Redesigning a minibinder against LuxO

The target is the sigma-54 factor interaction domain of the Vibrio cholerae regulatory protein LuxO.

Target sequence: FIGSSQTMQAVYRTIDSAASSKASIFITGESGTGKEVCAEAIHAASKRGDKPFIAINCAAIPKDLIESELFGHVKGAFTGAATERQGAAEAADGGTLFLDELCEMDLDLQTKLLRFIQTGTFQKVGSSKMKSVDVRFVCATNRDPWKEVQEGRFREDLYYRLYVIPLHLPPLRARGDDVIEIAYSLLGFMSKEEGKDFVRLSAEVVERFRQYEWPGNVRQLQNVLRNVVV

Starting binder, the first template: SDDADVDSAEGRRKVRAYKRHLLRAIRRLREEVDDPEAVAFHSEQIVRQPLAPAKELSRSMKRRVARLVREELARE

This is the structural model for those sequences.
Amino acid sequence: FIGSSQTMQAVYRTIDSAASSKASIFITGESGTGKEVCAEAIHAASKRGDKPFIAINCAAIPKDLIESELFGHVKGAFTGAATERQGAAEAADGGTLFLDELCEMDLDLQTKLLRFIQTGTFQKVGSSKMKSVDVRFVCATNRDPWKEVQEGRFREDLYYRLYVIPLHLPPLRARGDDVIEIAYSLLGFMSKEEGKDFVRLSAEVVERFRQYEWPGNVRQLQNVLRNVVV
Amino acid sequence: SDDADVDSAEGRRKVRAYKRHLLRAIRRLREEVDDPEAVAFHSEQIVRQPLAPAKELSRSMKRRVARLVREELARE
């Protein structure tokens, strides 16, 4: 992470304090604020840093396949289940399971996730055999999770099982001059990659960057700068 | 004006709901984390989290919720 702003100091302290614990970490923040980078940093700093880090992006997987991706399935569990498959939960045993875009998960799967979190046990799709694992949870969403609970799209009991150590990634517009610090770091990296000499941003560009709201956050800044370098 | 918002039926419902949320979250934290210094730090982060209900609450509602939460936790 890059940024010396006061708003990011709570983030850095949370990472340091939380990394040695088994407690679940609940990351919130707008798209492009670095929730995935944050989850990786927590894992790397933890006592499980040399163990598996397994990520599931609930928005990137078709909803009818998420259960199989998470818990696996046995041969013949459903039409098209030609072979047995290990799920993310088993692959993350001894390590960390990162659940990105958690609020995209439907209510039926949330029920199964809750039981998995409570007991450390799960069943592959199509099996009655219980498997047991030791997994640390990190989860993330770009939604307001409490609003999702109040509107009935997210289970309240699941929320409080995962919402133990909160970590909010502030939007780039709220990070003071971090946008400039990050811009120069990215420009330095991109200039090296392209074999170009980086000089600096004009005062006019710096002031424009400070005033812009950055709805795409760091990802948007990176895209803007890449277009300038190339 | 802020005081009137806190005392309305809607304001009272928002205050109660947010209080319940914060208390439940802090109790979960206390169950899972042993280090008292870490608990104090993370509890403050829970109180300060910019959740949608917090964004909809007036300054006086936020102050009232924070006071009620601290009083409730002190009785424990």

All structures and binding outcomes here are computer predictions, not measurements.

Q: Is predicted binding enhanced by leucine in place of the binder's His42?

A: No, diminished. In helix 3, histidine rests against the target's Thr14 and Ile165 and hydrogen-bonds to its Ser17. Leucine touches the same residues but cannot form that bond, and its branched hydrocarbon apparently does not compensate.

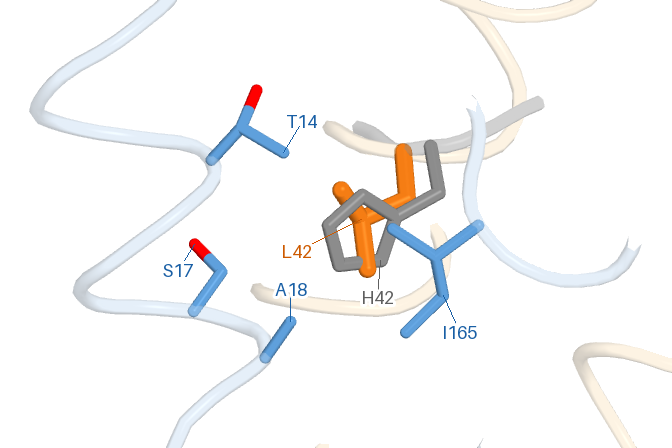
Leucine (orange) in place of His42 (gray), with target Thr14, Ser17, Ala18 and Ile165 (blue). Throughout, dashed lines are the polar contacts of just the one model drawn; the description keeps to bonds found in a majority of the models.

Q: What happens to binding with glutamine in place of the binder's Glu32?

A: It is predicted to rise, and this mutant becomes the template. Either side chain reaches from helix 2 to target Val164. A neutral amide is plausibly easier than a charged carboxylate to shield from water beside that hydrophobic residue.

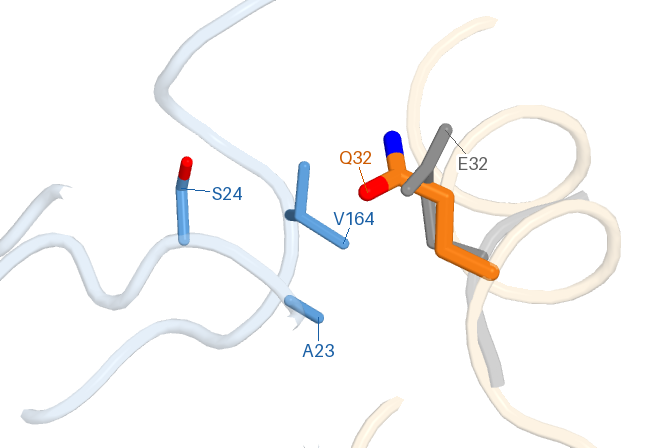
Glutamine in place of Glu32, with target Ala23, Ser24 and Val164.

Q: Up, down, or flat: predicted binding with glutamate in place of the binder's Arg28?

A: Down. This helix 2 arginine lies near target Arg161, so reversing its charge removes a possible repulsion. But it also hydrogen-bonds to the backbone of target Tyr160, whereas glutamate only grazes that tyrosine and target Val164. Reach and hydrogen bonding may outweigh the charge conflict.

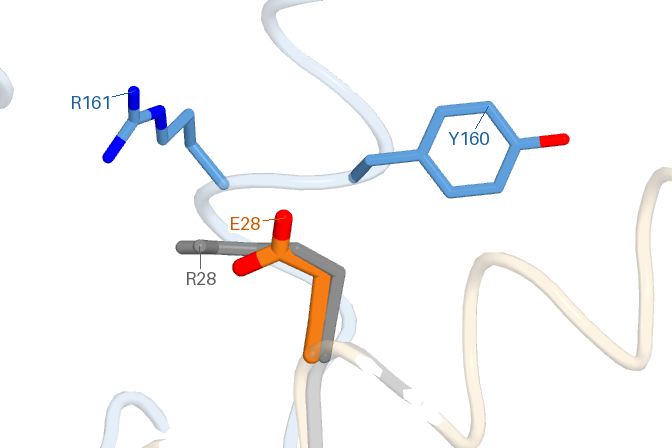
Glutamate in place of Arg28, with target Tyr160 and Arg161.

Q: How is the computed favourability of binding affected by isoleucine in place of the binder's Phe41?

A: It falls sharply. The phenyl ring, on helix 3, covers Ala10, Arg13 and Thr14 of a target helix. Isoleucine merely skims this surface, probably because it is shorter and lacks a broad, flat face.

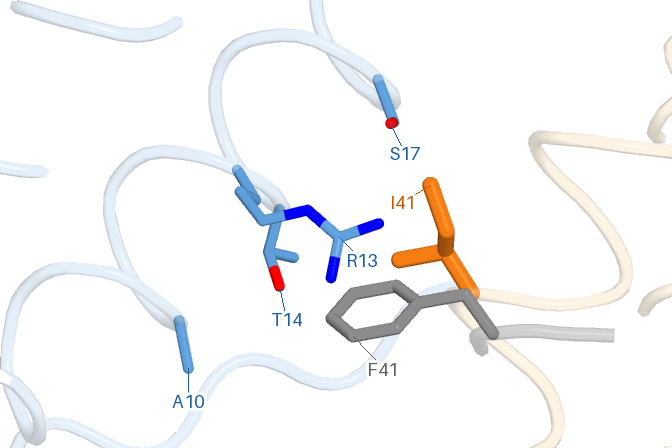
Isoleucine in place of Phe41, with target Ala10, Arg13, Thr14 and Ser17.

Q: Would phenylalanine in place of the binder's Leu29 compromise its hold on the target?

A: Yes, severely, according to the prediction. Leucine, in helix 2, sits against target Val164. The ring may be too bulky here, but it cannot be placed reliably in the model, so the contacts offer no explanation.

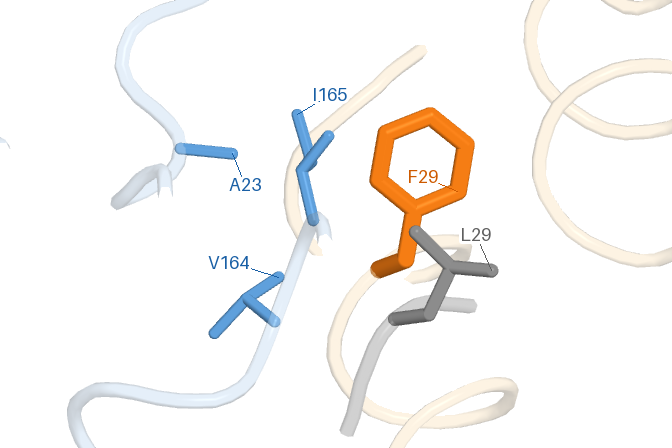
Phenylalanine in place of Leu29, with target Ala23, Val164 and Ile165.

Q: Is modelled binding enhanced by valine in place of the binder's His21?

A: No, greatly diminished. This helix 2 histidine lies against the target's Trp146 and Tyr159 and hydrogen-bonds to its Tyr159 and Tyr160. Valine still touches this aromatic cluster but makes no hydrogen bonds, and the salt bridge from binder Arg24 to target Glu156 also disappears. These polar losses probably contribute.

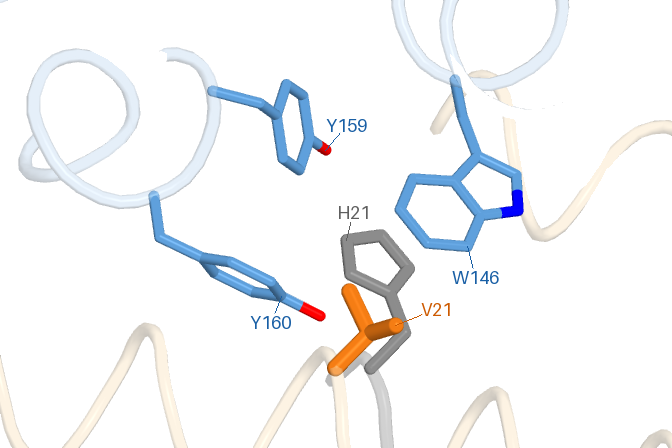
Valine in place of His21, with target Trp146, Tyr159 and Tyr160.

Q: What happens to binding with tyrosine in place of the binder's His21?

A: It is expected to drop. Tyrosine keeps the hydrogen bond to target Tyr159 but not the one to target Tyr160, and the binder's Tyr18 and Ala25 lose contacts nearby. The longer side chain may fit the cluster less neatly than histidine does.

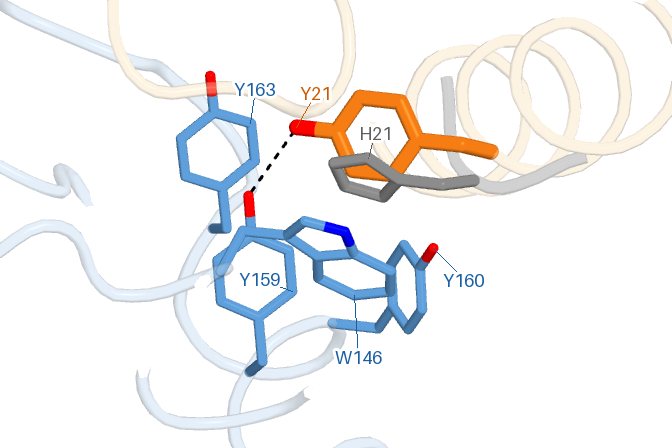
Tyrosine in place of His21, with target Trp146, Tyr159, Tyr160 and Tyr163.

Q: Up, down, or flat: predicted binding with arginine in place of the binder's Pro53?

A: Up, and the substitution joins Gln32 in the template. From helix 3, proline hardly reaches target Asp144. The long, positively charged arginine lies against that aspartate and forms a salt bridge with it, the likely source of the gain.

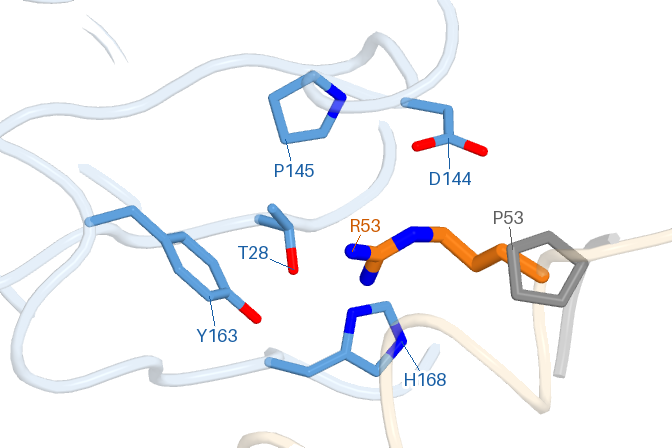
Arginine in place of Pro53, with target Thr28, Asp144 and Tyr163.

Q: How is the computed favourability of binding affected by threonine in place of the binder's Glu56?

A: It is essentially unaffected, and the template keeps glutamate. This loop residue only brushes target Gln150, and threonine finds no lasting partner, so there seems to be little to lose.

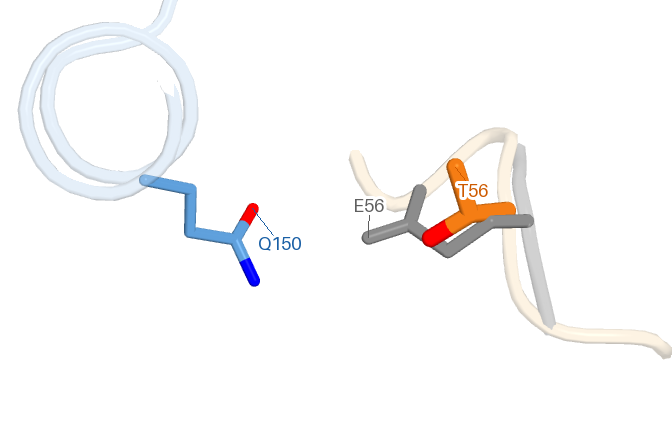
Threonine in place of Glu56, with target Gln150.

Q: Would glutamate in place of the binder's Phe41 compromise its hold?

A: Yes, the predicted hold weakens. Glutamate could in principle pair with target Arg13, but it makes only glancing contact with the patch the ring covers. Binder His42 also loses its contact with target Thr14 and its hydrogen bond to target Ser17. As with isoleucine, the missing ring seems to matter.

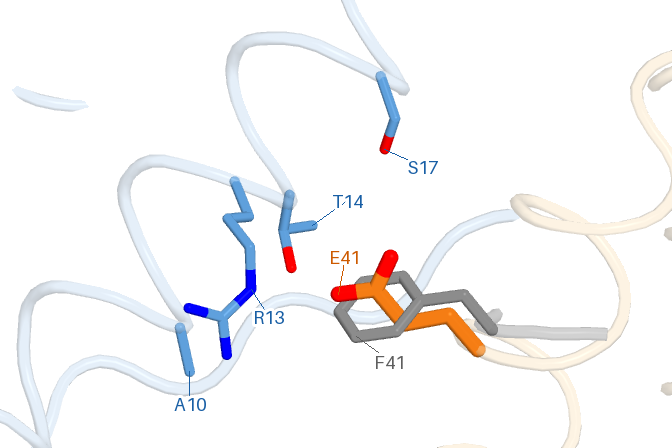
Glutamate in place of Phe41, with target Ala10, Arg13, Thr14 and Ser17.

Q: Is predicted binding enhanced by threonine in place of the binder's His42?

A: No, diminished. The mutant retains contact with target Ile165 but gives up target Thr14 and the hydrogen bond to target Ser17. Threonine has a hydroxyl, but is probably too short to span the site.

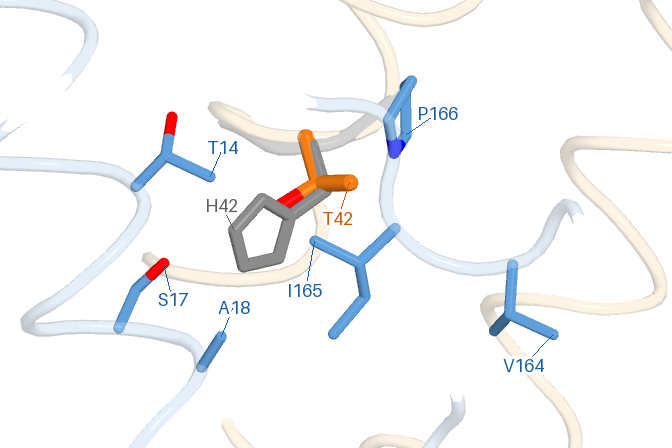
Threonine in place of His42, with target Thr14, Ser17 and Ile165.

Q: What happens to binding with phenylalanine in place of the binder's His42?

A: It is predicted to stay about level, and histidine remains. Phenylalanine cannot hydrogen-bond to target Ser17, yet fits against the target's Thr14, Ser17, Ala18 and Ile165. Comparison with leucine suggests that a flat ring's broader contact can offset the missing bond.

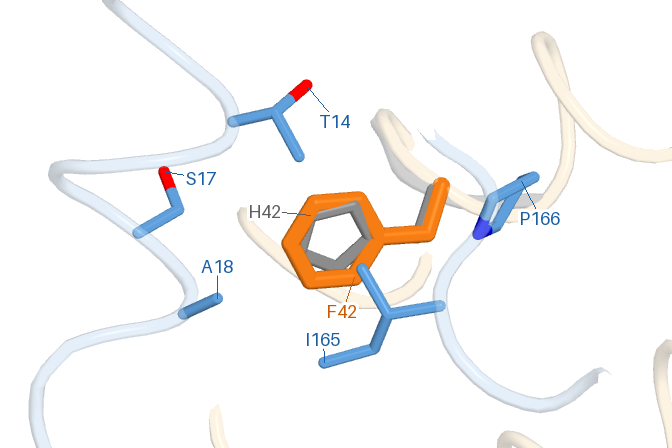
Phenylalanine in place of His42, with target Thr14, Ser17, Ala18 and Ile165.

Q: Up, down, or flat: modelled binding with serine in place of the binder's His42?

A: Down. Serine loses histidine's hydrogen bond and scarcely meets the target's Ile165 and Pro166, while binder Phe41 loses contact with target Thr14. A polar group without sufficient size appears inadequate here.

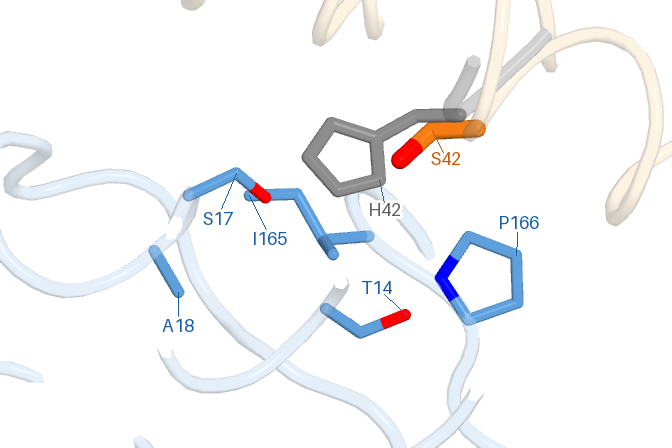
Serine in place of His42, with target Thr14, Ser17, Ile165 and Pro166.

Q: How is the computed favourability of binding affected by isoleucine in place of the binder's Ala25?

A: It goes up, making this mutant the template. Alanine, in helix 2, touches only target Tyr160, while isoleucine also reaches the target's Tyr159 and Tyr163, plausibly filling spare room with hydrophobic bulk. Other gains may help, including a hydrogen bond from binder Arg53 to target Tyr163.

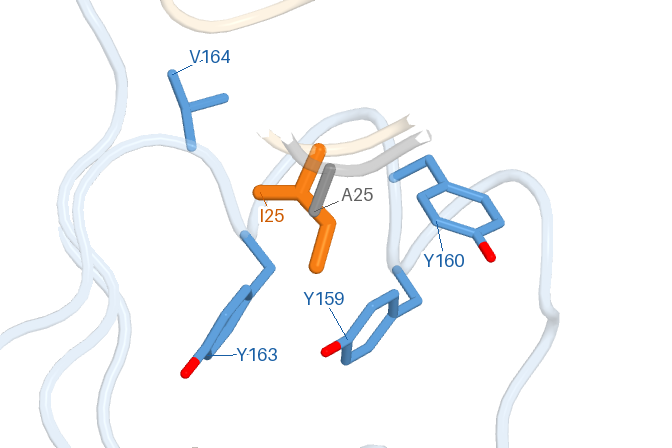
Isoleucine in place of Ala25, with target Tyr159, Tyr160 and Tyr163.

Q: Would leucine in place of the binder's Val33 compromise its hold?

A: Unlikely; the predicted hold stays about the same, and valine is retained. This loop valine lightly touches the target's Ser21, Ala23 and Ile165. Leucine settles against that isoleucine, and binder Glu37 gains a salt bridge to target Arg13. The contacts do not explain why no benefit follows.

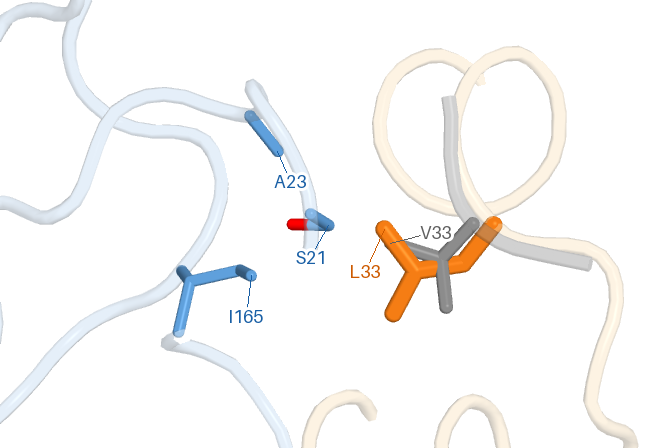
Leucine in place of Val33, with target Ser21, Ala23 and Ile165.

Q: Is predicted binding enhanced by glutamate in place of the binder's Gln45?

A: No, essentially unaltered, so glutamine stays. Both side chains just graze target Pro166 from helix 3, suggesting that the position is too loosely engaged for the added charge to matter.

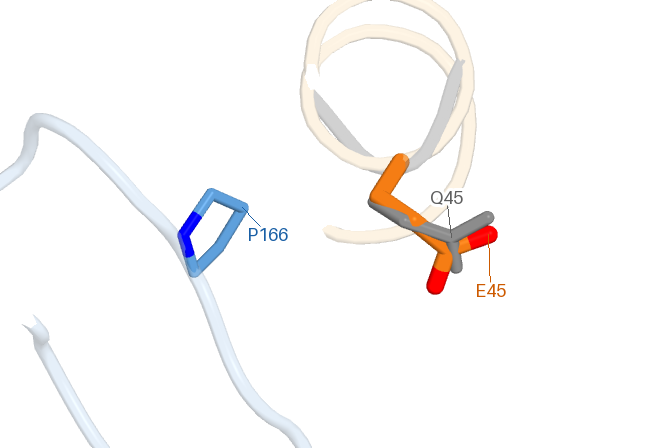
Glutamate in place of Gln45, with target Pro166.

The best design carries isoleucine in place of Ala25, glutamine in place of Glu32 and arginine in place of Pro53. It is predicted to bind far better than the starting binder, with a confidently modelled interface.

Final sequence: SDDADVDSAEGRRKVRAYKRHLLRIIRRLREQVDDPEAVAFHSEQIVRQPLARAKELSRSMKRRVARLVREELARE

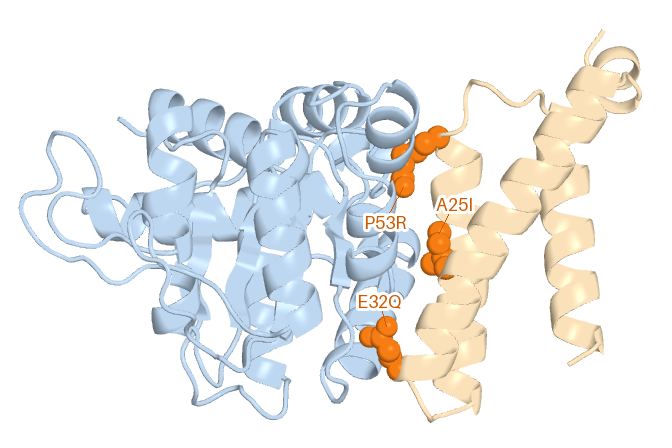
The final complex, with the target pale blue, the binder pale orange and the substituted side chains as orange spheres.

On binder helix 2, the predictions favour a compact hydrogen-bonding ring, His21, and a branched hydrophobic side chain, Ile25, against the target's aromatic cluster. They also favour the binder's long Arg28 reaching the backbone of target Tyr160, and its Leu29 and neutral Gln32 beside target Val164.

On binder helix 3, they favour Phe41 across the target's Ala10, Arg13 and Thr14, a histidine or phenylalanine ring at position 42, and the positive Arg53 opposite target Asp144. The substitutions tried at binder positions 33, 45 and 56 make little predicted difference.

The binder substitutions to avoid most, by these predictions, are valine at 21, phenylalanine at 29 and isoleucine at 41. Tyrosine at 21, glutamate at 28 or 41, and leucine, threonine or serine at 42 are also disfavoured.